The target was a DUF6378 domain-containing protein from Gammaproteobacteria.

Target sequence: MAAKARPDTTDRKQQSHKEAAMKAHQILEAGLGHMKDRSATYDKPAGERSMGATVDAFRAITGHDLTEEQGWLFMGLLKMVRSQQGGFRADNYEDLAAYAGLQGEAAWAERTNQEFGQQNTIDCRTDAEKAELA

Starting minibinder: VSRPSPNLSPAQQRRAERLARRIARLEARDGFIANLPINPEPPPPDNVLFGGVFAAVLDEDAPPATELELRELARLLEILFRLAGDR

In silico complex, binder last:
């Protein structure tokens, strides 16, 4: 609250931010833009298989099996953790917003194809731990 | 077990297995990555969801995962499992 109280705050300082003020709707709009821009690079919009590949890699690396919804949850967790490291970077929040939307899309697709309550619990057991129980 | 065929090639699978062994070696060396302080010097903001460990599996041309990226994965796993249950 100290010296930043008036970066150009005439009584309209919020209006004079040269770039997007850090308003929540602007973060959401930027996240939407990131989803559209990433169709050819990271998470292709038609390429939900890109998250499918990610959760398969996650399983191959860690031994833990995630659904695609949970894969997007994990990516959101990454952005949340990174938001607490180093200086401020808006893309942490913009990406988190995009991942939350992608998470909801994946959850909807899964749940309309099966009954509610089927699997909202992350299984913390590795494949080796599951094999011991068998 | 049968899931990888549409999403992970055999080469990608082998790269993931090599990364898993690398994580195991780091754990044996350091008493485990998850035991390290959560707040080290932050990495530069990386630009990619898949620029680290996952890119090293999915994209043959991606650079190798760094030790910092492996530590980040291990820390995220710890956080995820605490959210999902008591670990």
């Amino acid at each position: 609250m100290a010296a930043k109280a008036r970066p150009d705050t005439t009584d309209r300082k919020q209006q004079s931010h040269k770039e997007a003020a850090m308003k929540a709707h602007q973060i959401l709009e930027a996240g939407l833009g990131h989803m559209k821009d990433r169709s050819a690079t990271y998470d292709k919009p038609a390429g939900e298989r890109s998250m499918g590949a990610t959760v398969d890699a996650f399983r191959a690396i860690t031994g833990h099996d995630l659904t695609e919804e949970q894969g997007w949850l994990f990516m959101g967790l990454l952005k949340m953790v990174r938001s607490q490291q180093g200086g401020f970077r808006a893309d942490n929040y913009e990406d988190l917003a995009a991942y939350a939307g992608l998470q909801g899309e994946a959850a909807w697709a899964e749940r309309t194809n099966q009954e509610f309550g089927q699997q909202n619990t992350i299984d913390c057991r590795t494949d080796a731990e599951k094999a011991e129980l068998a | 077990v049968s899931r990888p065929s549409p999403n992970l090639s055999p080469a990608q699978q082998r790269r993931a297995e090599r990364l898993a062994r690398r994580i195991a070696r780091l754990e044996a060396r350091d008493g485990f990555i998850a035991n390290l302080p959560i707040n080290p010097e932050p990495p530069p903001p990386d630009n990619v969801l898949f620029g680290g460990v996952f890119a090293a599996v999915l994209d043959e041309d991606a650079p190798p995962a760094t030790e910092l990226e492996l530590r980040e994965l291990a820390r995220l796993l710890e956080i995820l499992f605490r959210l999902a249950g008591d670990r």

Every structure and outcome here was computed by a prediction model, and none was measured in an assay.

The first trial put methionine in place of Ala16 and lysine in place of Arg75. Ala16, on the binder's first helix, rested against target Ala60, while Arg75, on the third, had no steady partner. The predicted verdict was strongly detrimental, and the starting design remained the parent sequence. The variant could not be placed reliably on the target, so there were no new contacts to read. Methionine may have been too long for the space beside Ala60.

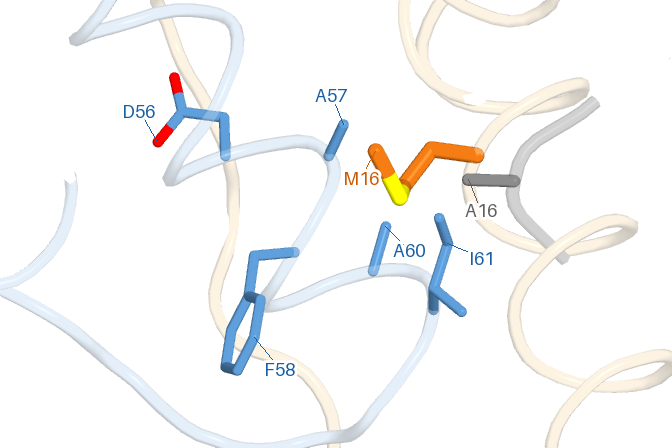
Methionine (orange) in place of Ala16 (gray), laid onto the parent's pose, with target residues including Ala57, Ala60 and Ile61 in blue. These views use one predicted model apiece and draw its polar contacts as dashes; some don't hold up in repeat predictions, and the text doesn't count them.

The second trial put tyrosine in place of Phe50, a loop residue lying against target Tyr42 and Thr54, and glutamine in place of Leu58, which met target Ala53 from the second helix. The variant showed essentially unchanged predicted binding and was set aside. Tyr50 leaned on target Arg49 and hydrogen-bonded to its backbone, and Gln58 bonded to the backbone of Ala53. These polar contacts perhaps only repaid the packing they replaced.

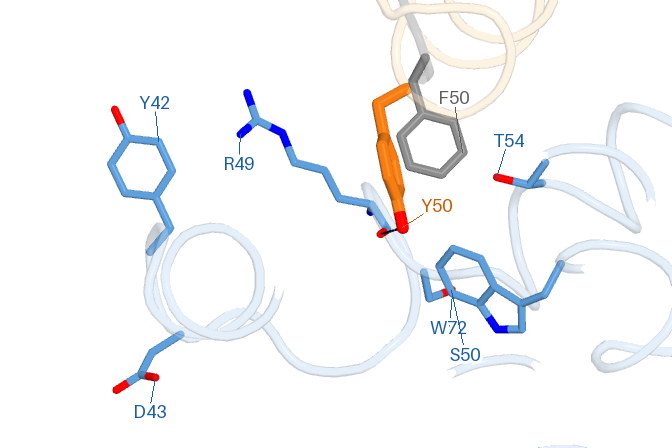
Tyrosine in place of Phe50, with target Tyr42, Arg49, Thr54 and Trp72.

Next came asparagine in place of Arg3 and phenylalanine in place of Leu73. Arg3, in the binder's N-terminal loop, formed a salt bridge with target Asp65 but sat near the like charge of Arg59. Leu73, on the third helix, touched target Phe74. The modelled grip was far tighter than before, and this variant became the parent sequence. Asn3 held no steady contact, whereas Phe73 kept Phe74 and also reached target Phe58, Ile61 and Thr62. The ring probably filled a largely hydrophobic patch that leucine only partly covered, though relief of charge repulsion may have contributed.

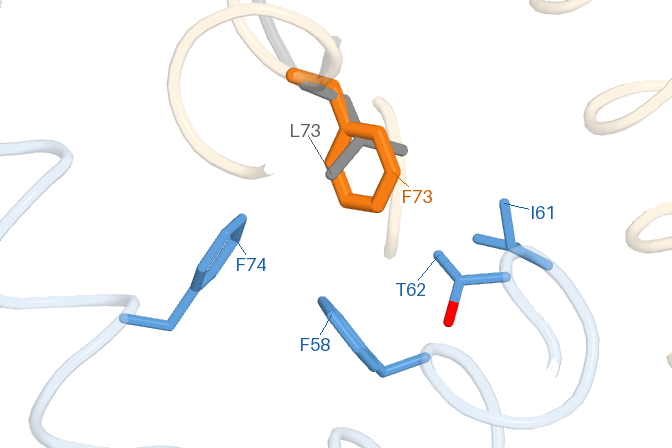
Phenylalanine in place of Leu73, with target Phe58, Ile61, Thr62 and Phe74.

The fourth trial put lysine in place of Leu8, a loop residue against target Asp56, and tyrosine in place of Ala16, still facing target Ala60. The computed effect was severely detrimental, and neither swap was kept. No trustworthy arrangement of the complex emerged. A bulky ring could have crowded the close approach of the first helix to the target, but the loss of Leu8 could also have mattered.

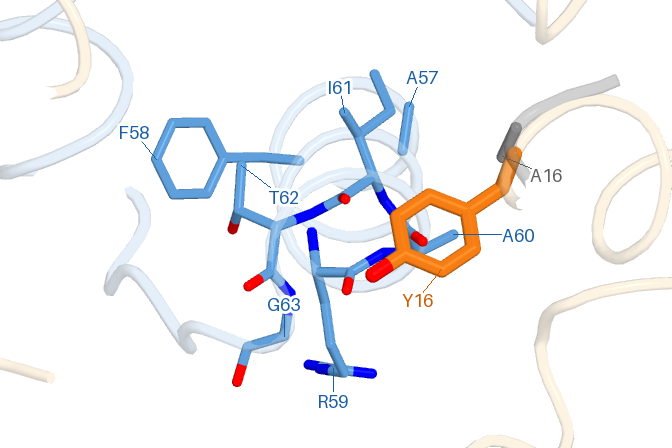
Tyrosine in place of Ala16, laid onto the parent's pose, with target Ala57 through Gly63.

The fifth trial trimmed the third helix, with valine in place of Leu76 and alanine in place of Leu77. Binder Leu76 lay among target Phe74, Leu77, Leu78 and Val81, and binder Leu77 against target Phe58 and Thr62. The variant showed better predicted binding and became the parent sequence. Val76 kept the same partners, and Ala77 retained Phe58. Elsewhere, binder Leu80 reached target Leu73, and binder Asp46 formed salt bridges with target Lys79 and Arg82. One or both of the smaller side chains may have let the helix settle more comfortably.

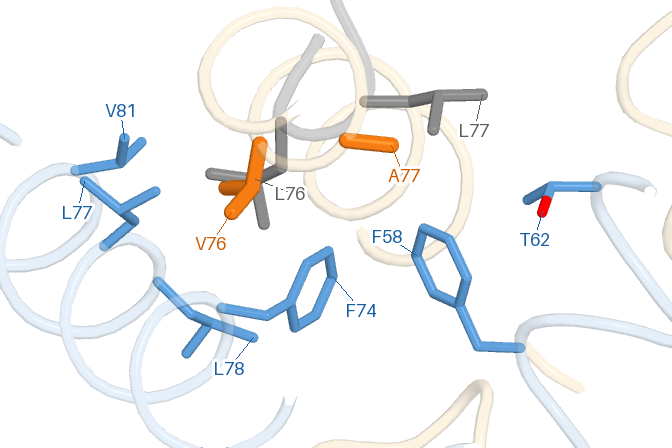
Valine in place of Leu76 and alanine in place of Leu77, with target Phe58, Thr62, Phe74, Leu77, Leu78 and Val81.

The sixth trial put serine in place of Asn39, in the long loop, and threonine in place of Ala84, late in the third helix. Neither old residue had a consistent contact with the target. The predicted grip was tighter than before, and both swaps entered the parent sequence. The backbone of Ser39 hydrogen-bonded to target Gln85, and Thr84 rested on target Gln70. Either could have helped by extending the edge of the interface, the serine perhaps by changing how the loop lay.

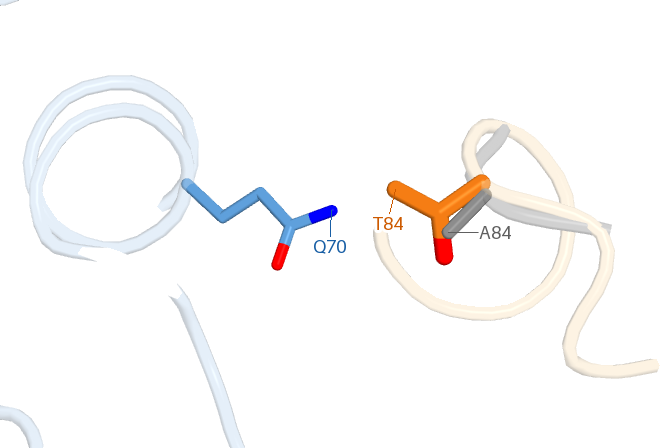
Threonine in place of Ala84, with target Gln70.

Glycine then went in place of both Ser5 and Val48, loop residues that touched target Asp56 and target Met75 and Leu78, respectively. The prediction rated the pair inconsequential, and the parent sequence stood. Gly5 only grazed target Asp56 and Arg59, and Gly48 brushed target Arg38, Met75 and Tyr99. The lost packing apparently counted for little, or was offset by binder Pro42 meeting target Arg89.

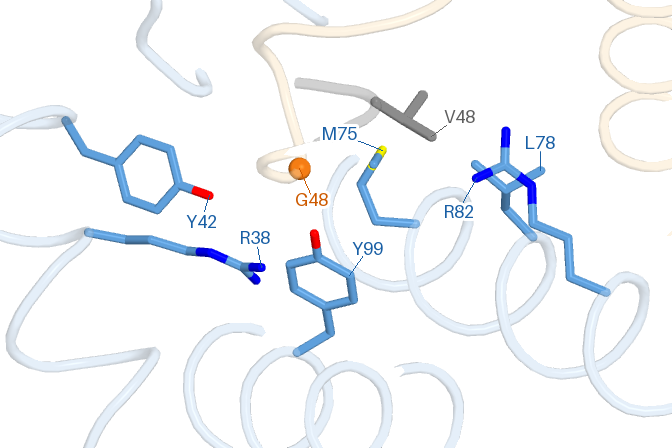
Glycine in place of Val48, with target Arg38, Met75, Leu78 and Tyr99.

The eighth trial put lysine in place of Gln13, which skimmed target Ala60 from the first helix, and isoleucine in place of Val76, amid target Phe74, Leu77, Leu78 and Val81. Modelled binding was about the same, and the swaps were not carried forward. Lys13 found no lasting partner, and Ile76 touched the same residues as valine. That hydrophobic site seemed to accept an extra carbon without rewarding it.

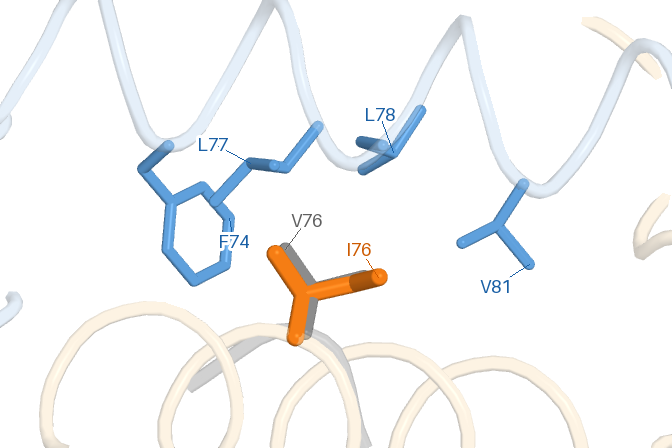
Isoleucine in place of Val76, with target Phe74, Leu77, Leu78 and Val81.

The ninth trial put isoleucine in place of Ala16, by now against target Ala60 and Ile61, and tyrosine in place of Pro45, a loop residue just within reach of target Arg82. The expected grip was looser than before, so the parent sequence was retained. Ile16 added target Ala57, but binder Ala20 lost target Ile61, binder Val57 lost target Ala57, and binder Ser5 lost target Asp56. Tyr45 engaged nothing steadily. The branched side chain may have propped its neighbours off the target, although removing a proline could also have loosened the loop.

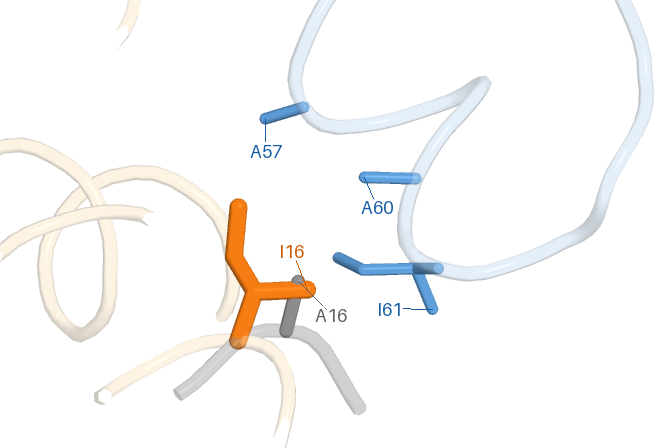
Isoleucine in place of Ala16, with target Ala57, Ala60 and Ile61.

Back on the third helix, the tenth trial put alanine in place of Arg75, which had no regular target contact, and proline in place of Ile79, which lay on target Leu77. The computed verdict was heavily detrimental, and both swaps were dropped. Neither new residue held on to the target. Proline was the likelier cause, since it lacks the amide hydrogen a helix needs and could have distorted the segment carrying much of the interface.

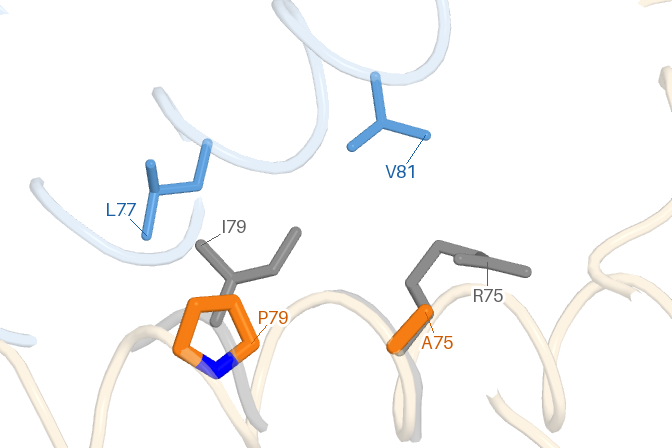
Proline in place of Ile79 and alanine in place of Arg75, with target Leu77 and Val81.

The eleventh trial put glycine in place of Leu49, a loop residue on target Thr54 and Trp72, and leucine in place of Phe73, which spanned target Phe58, Ile61, Thr62 and Phe74. The variant showed poorer predicted binding and was not kept. Gly49 lost its hold on the target, and Leu73 reached only the phenylalanines. This fitted the idea that the aromatic ring mattered, though the stripped, more flexible loop may have shared the blame.

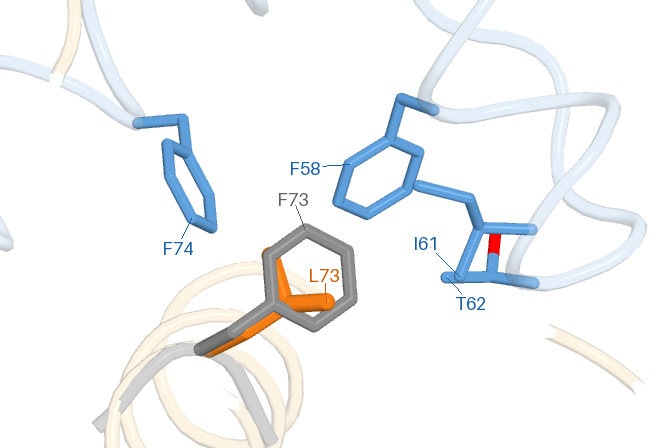
Leucine in place of Phe73, with target Phe58, Ile61, Thr62 and Phe74.

The twelfth trial put tyrosine in place of Asn7, which hydrogen-bonded to target Asp56 from the N-terminal loop, and phenylalanine in place of Leu83, which touched target Leu77 from the third helix. The modelled grip was no tighter or looser to speak of, and the parent sequence stayed. Tyr7 gave up the hydrogen bond and lay across target Gly52, Ala53 and Asp56, while Phe83 shifted to target Leu73. Both looked like exchanges of one modest contact for another.

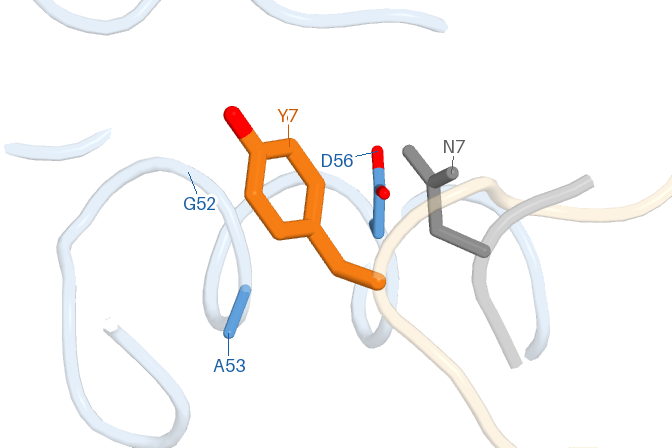
Tyrosine in place of Asn7, with target Gly52, Ala53 and Asp56.

Next were glutamine in place of Phe81 and threonine in place of Asp86. Phe81, on the third helix, sat against target Phe58 and His64, and Asp86, in the binder's tail, only grazed that histidine. The predicted effect was detrimental, and the variant was discarded. Gln81 kept His64 but not Phe58, and Thr86 had no stable contact. A polar amide probably suited this rim of the hydrophobic patch poorly, though a cost from losing the aspartate could not be excluded.

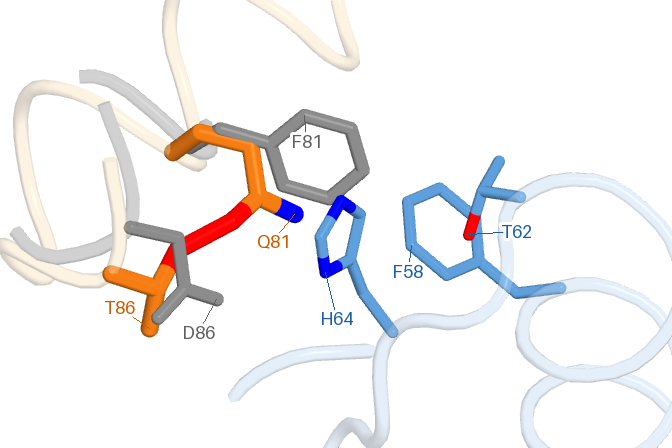
Glutamine in place of Phe81 and threonine in place of Asp86, with target Phe58, Thr62 and His64.

The fourteenth trial changed the long loop, with aspartate in place of Val48, which lay on target Met75 and Leu78, and tyrosine in place of Phe50, now only lightly touching target Tyr42 and Arg49. Computed binding was essentially unchanged, and neither swap was adopted. Asp48 had no steady partner, and Tyr50 again rested on Arg49 and bonded to its backbone. As before, these loop positions appeared tolerant.

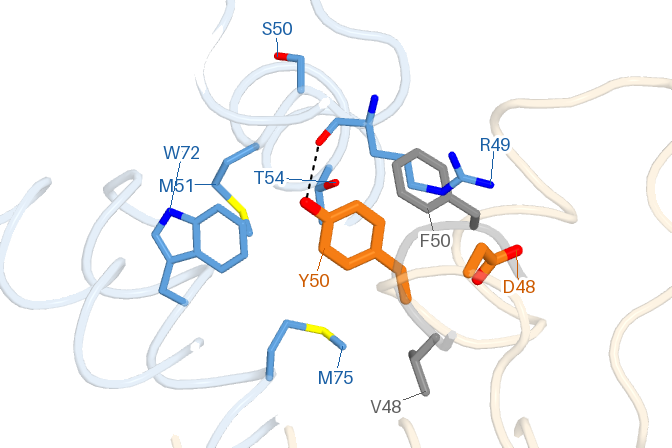
Tyrosine in place of Phe50 and aspartate in place of Val48, with the parent laid onto the new pose beside target Arg49, Thr54, Trp72 and Met75.

The fifteenth trial put methionine in place of Gln13, at the fringe of target Ala60, and valine in place of Ala77, which faced target Phe58. The predicted grip was looser than before, and the parent sequence was kept. Met13 settled on Ala60 and Val77 touched target Phe74 as well as Phe58, so the contacts alone did not explain the loss. Valine may have been too bulky there, consistent with the earlier gain when alanine replaced leucine, but neither trial isolated that position.

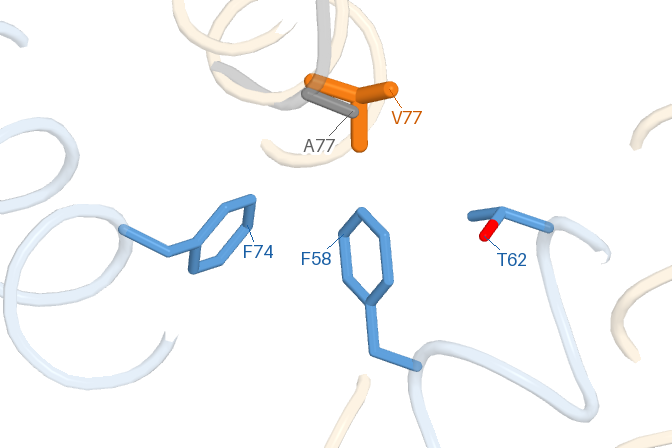
Valine in place of Ala77, with target Phe58, Thr62 and Phe74.

The sixteenth trial put leucine in place of Phe81, against target Phe58 and His64, and isoleucine in place of Thr84, against target Gln70. The modelled effect was inconsequential, and the swaps were left out. Ile84 kept Gln70, and Leu81 touched only His64, just as glutamine had. Losing the Phe58 contact was therefore unlikely to explain the glutamine result by itself, and a nonpolar side chain may have mattered more than a ring.

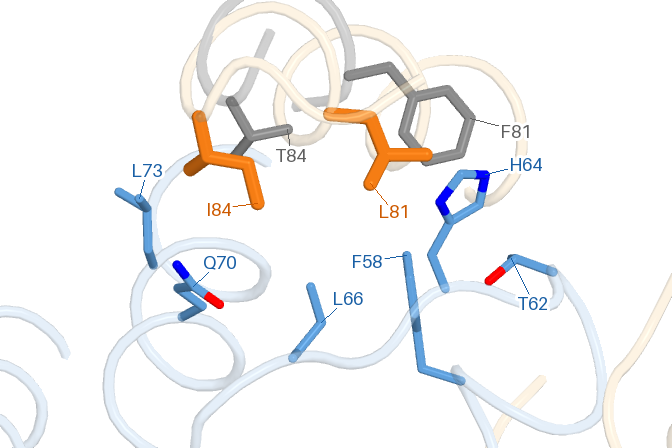
Leucine in place of Phe81 and isoleucine in place of Thr84, with target Phe58, His64, Leu66 and Gln70.

The best design overall was the variant from the sixth trial, carrying Asn3, Ser39, Phe73, Val76, Ala77 and Thr84. It was predicted to bind far better than the start, and its interface was modelled with confidence.

Final sequence: VSNPSPNLSPAQQRRAERLARRIARLEARDGFIANLPISPEPPPPDNVLFGGVFAAVLDEDAPPATELELREFARVAEILFRLTGDR

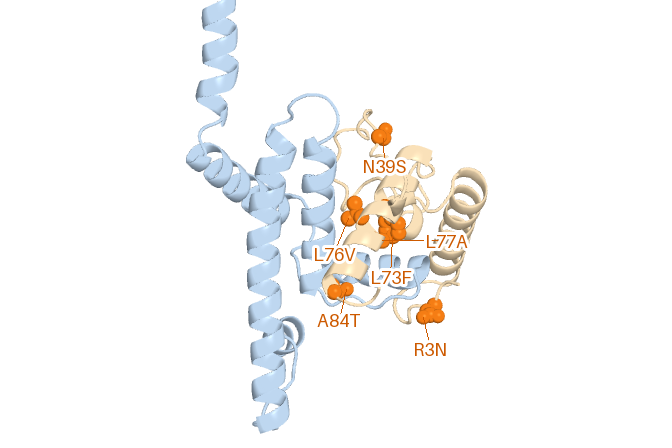
The whole final complex, with the target pale blue, the binder pale orange and the side chains that differ from the start as orange spheres.

The predictions favored a binder that laid an unbroken helix across the hydrophobic face formed by target Phe58, Ile61, Phe74, Leu77, Leu78 and Val81. Because the swaps came in pairs, the preferences at single binder positions remained inferences: an aromatic ring at 73, a branched aliphatic residue at 76, alanine at 77 and a nonpolar side chain at 81. Binder Phe54, Val57, Ile79 and Leu80 completed that core, and binder Glu72 paired with target Arg82 beside it. At the edges, the favored design reached target Gln85 through the backbone of Ser39 and target Gln70 through Thr84, where isoleucine also seemed acceptable.

Binder positions 5, 7, 48 and 50 took quite different side chains with little predicted change. The things to avoid, as far as the predictions went, were larger replacements for alanine at 16 or 77, proline within the third helix, a polar residue at 81, and shrinking Phe73 and Leu49 together.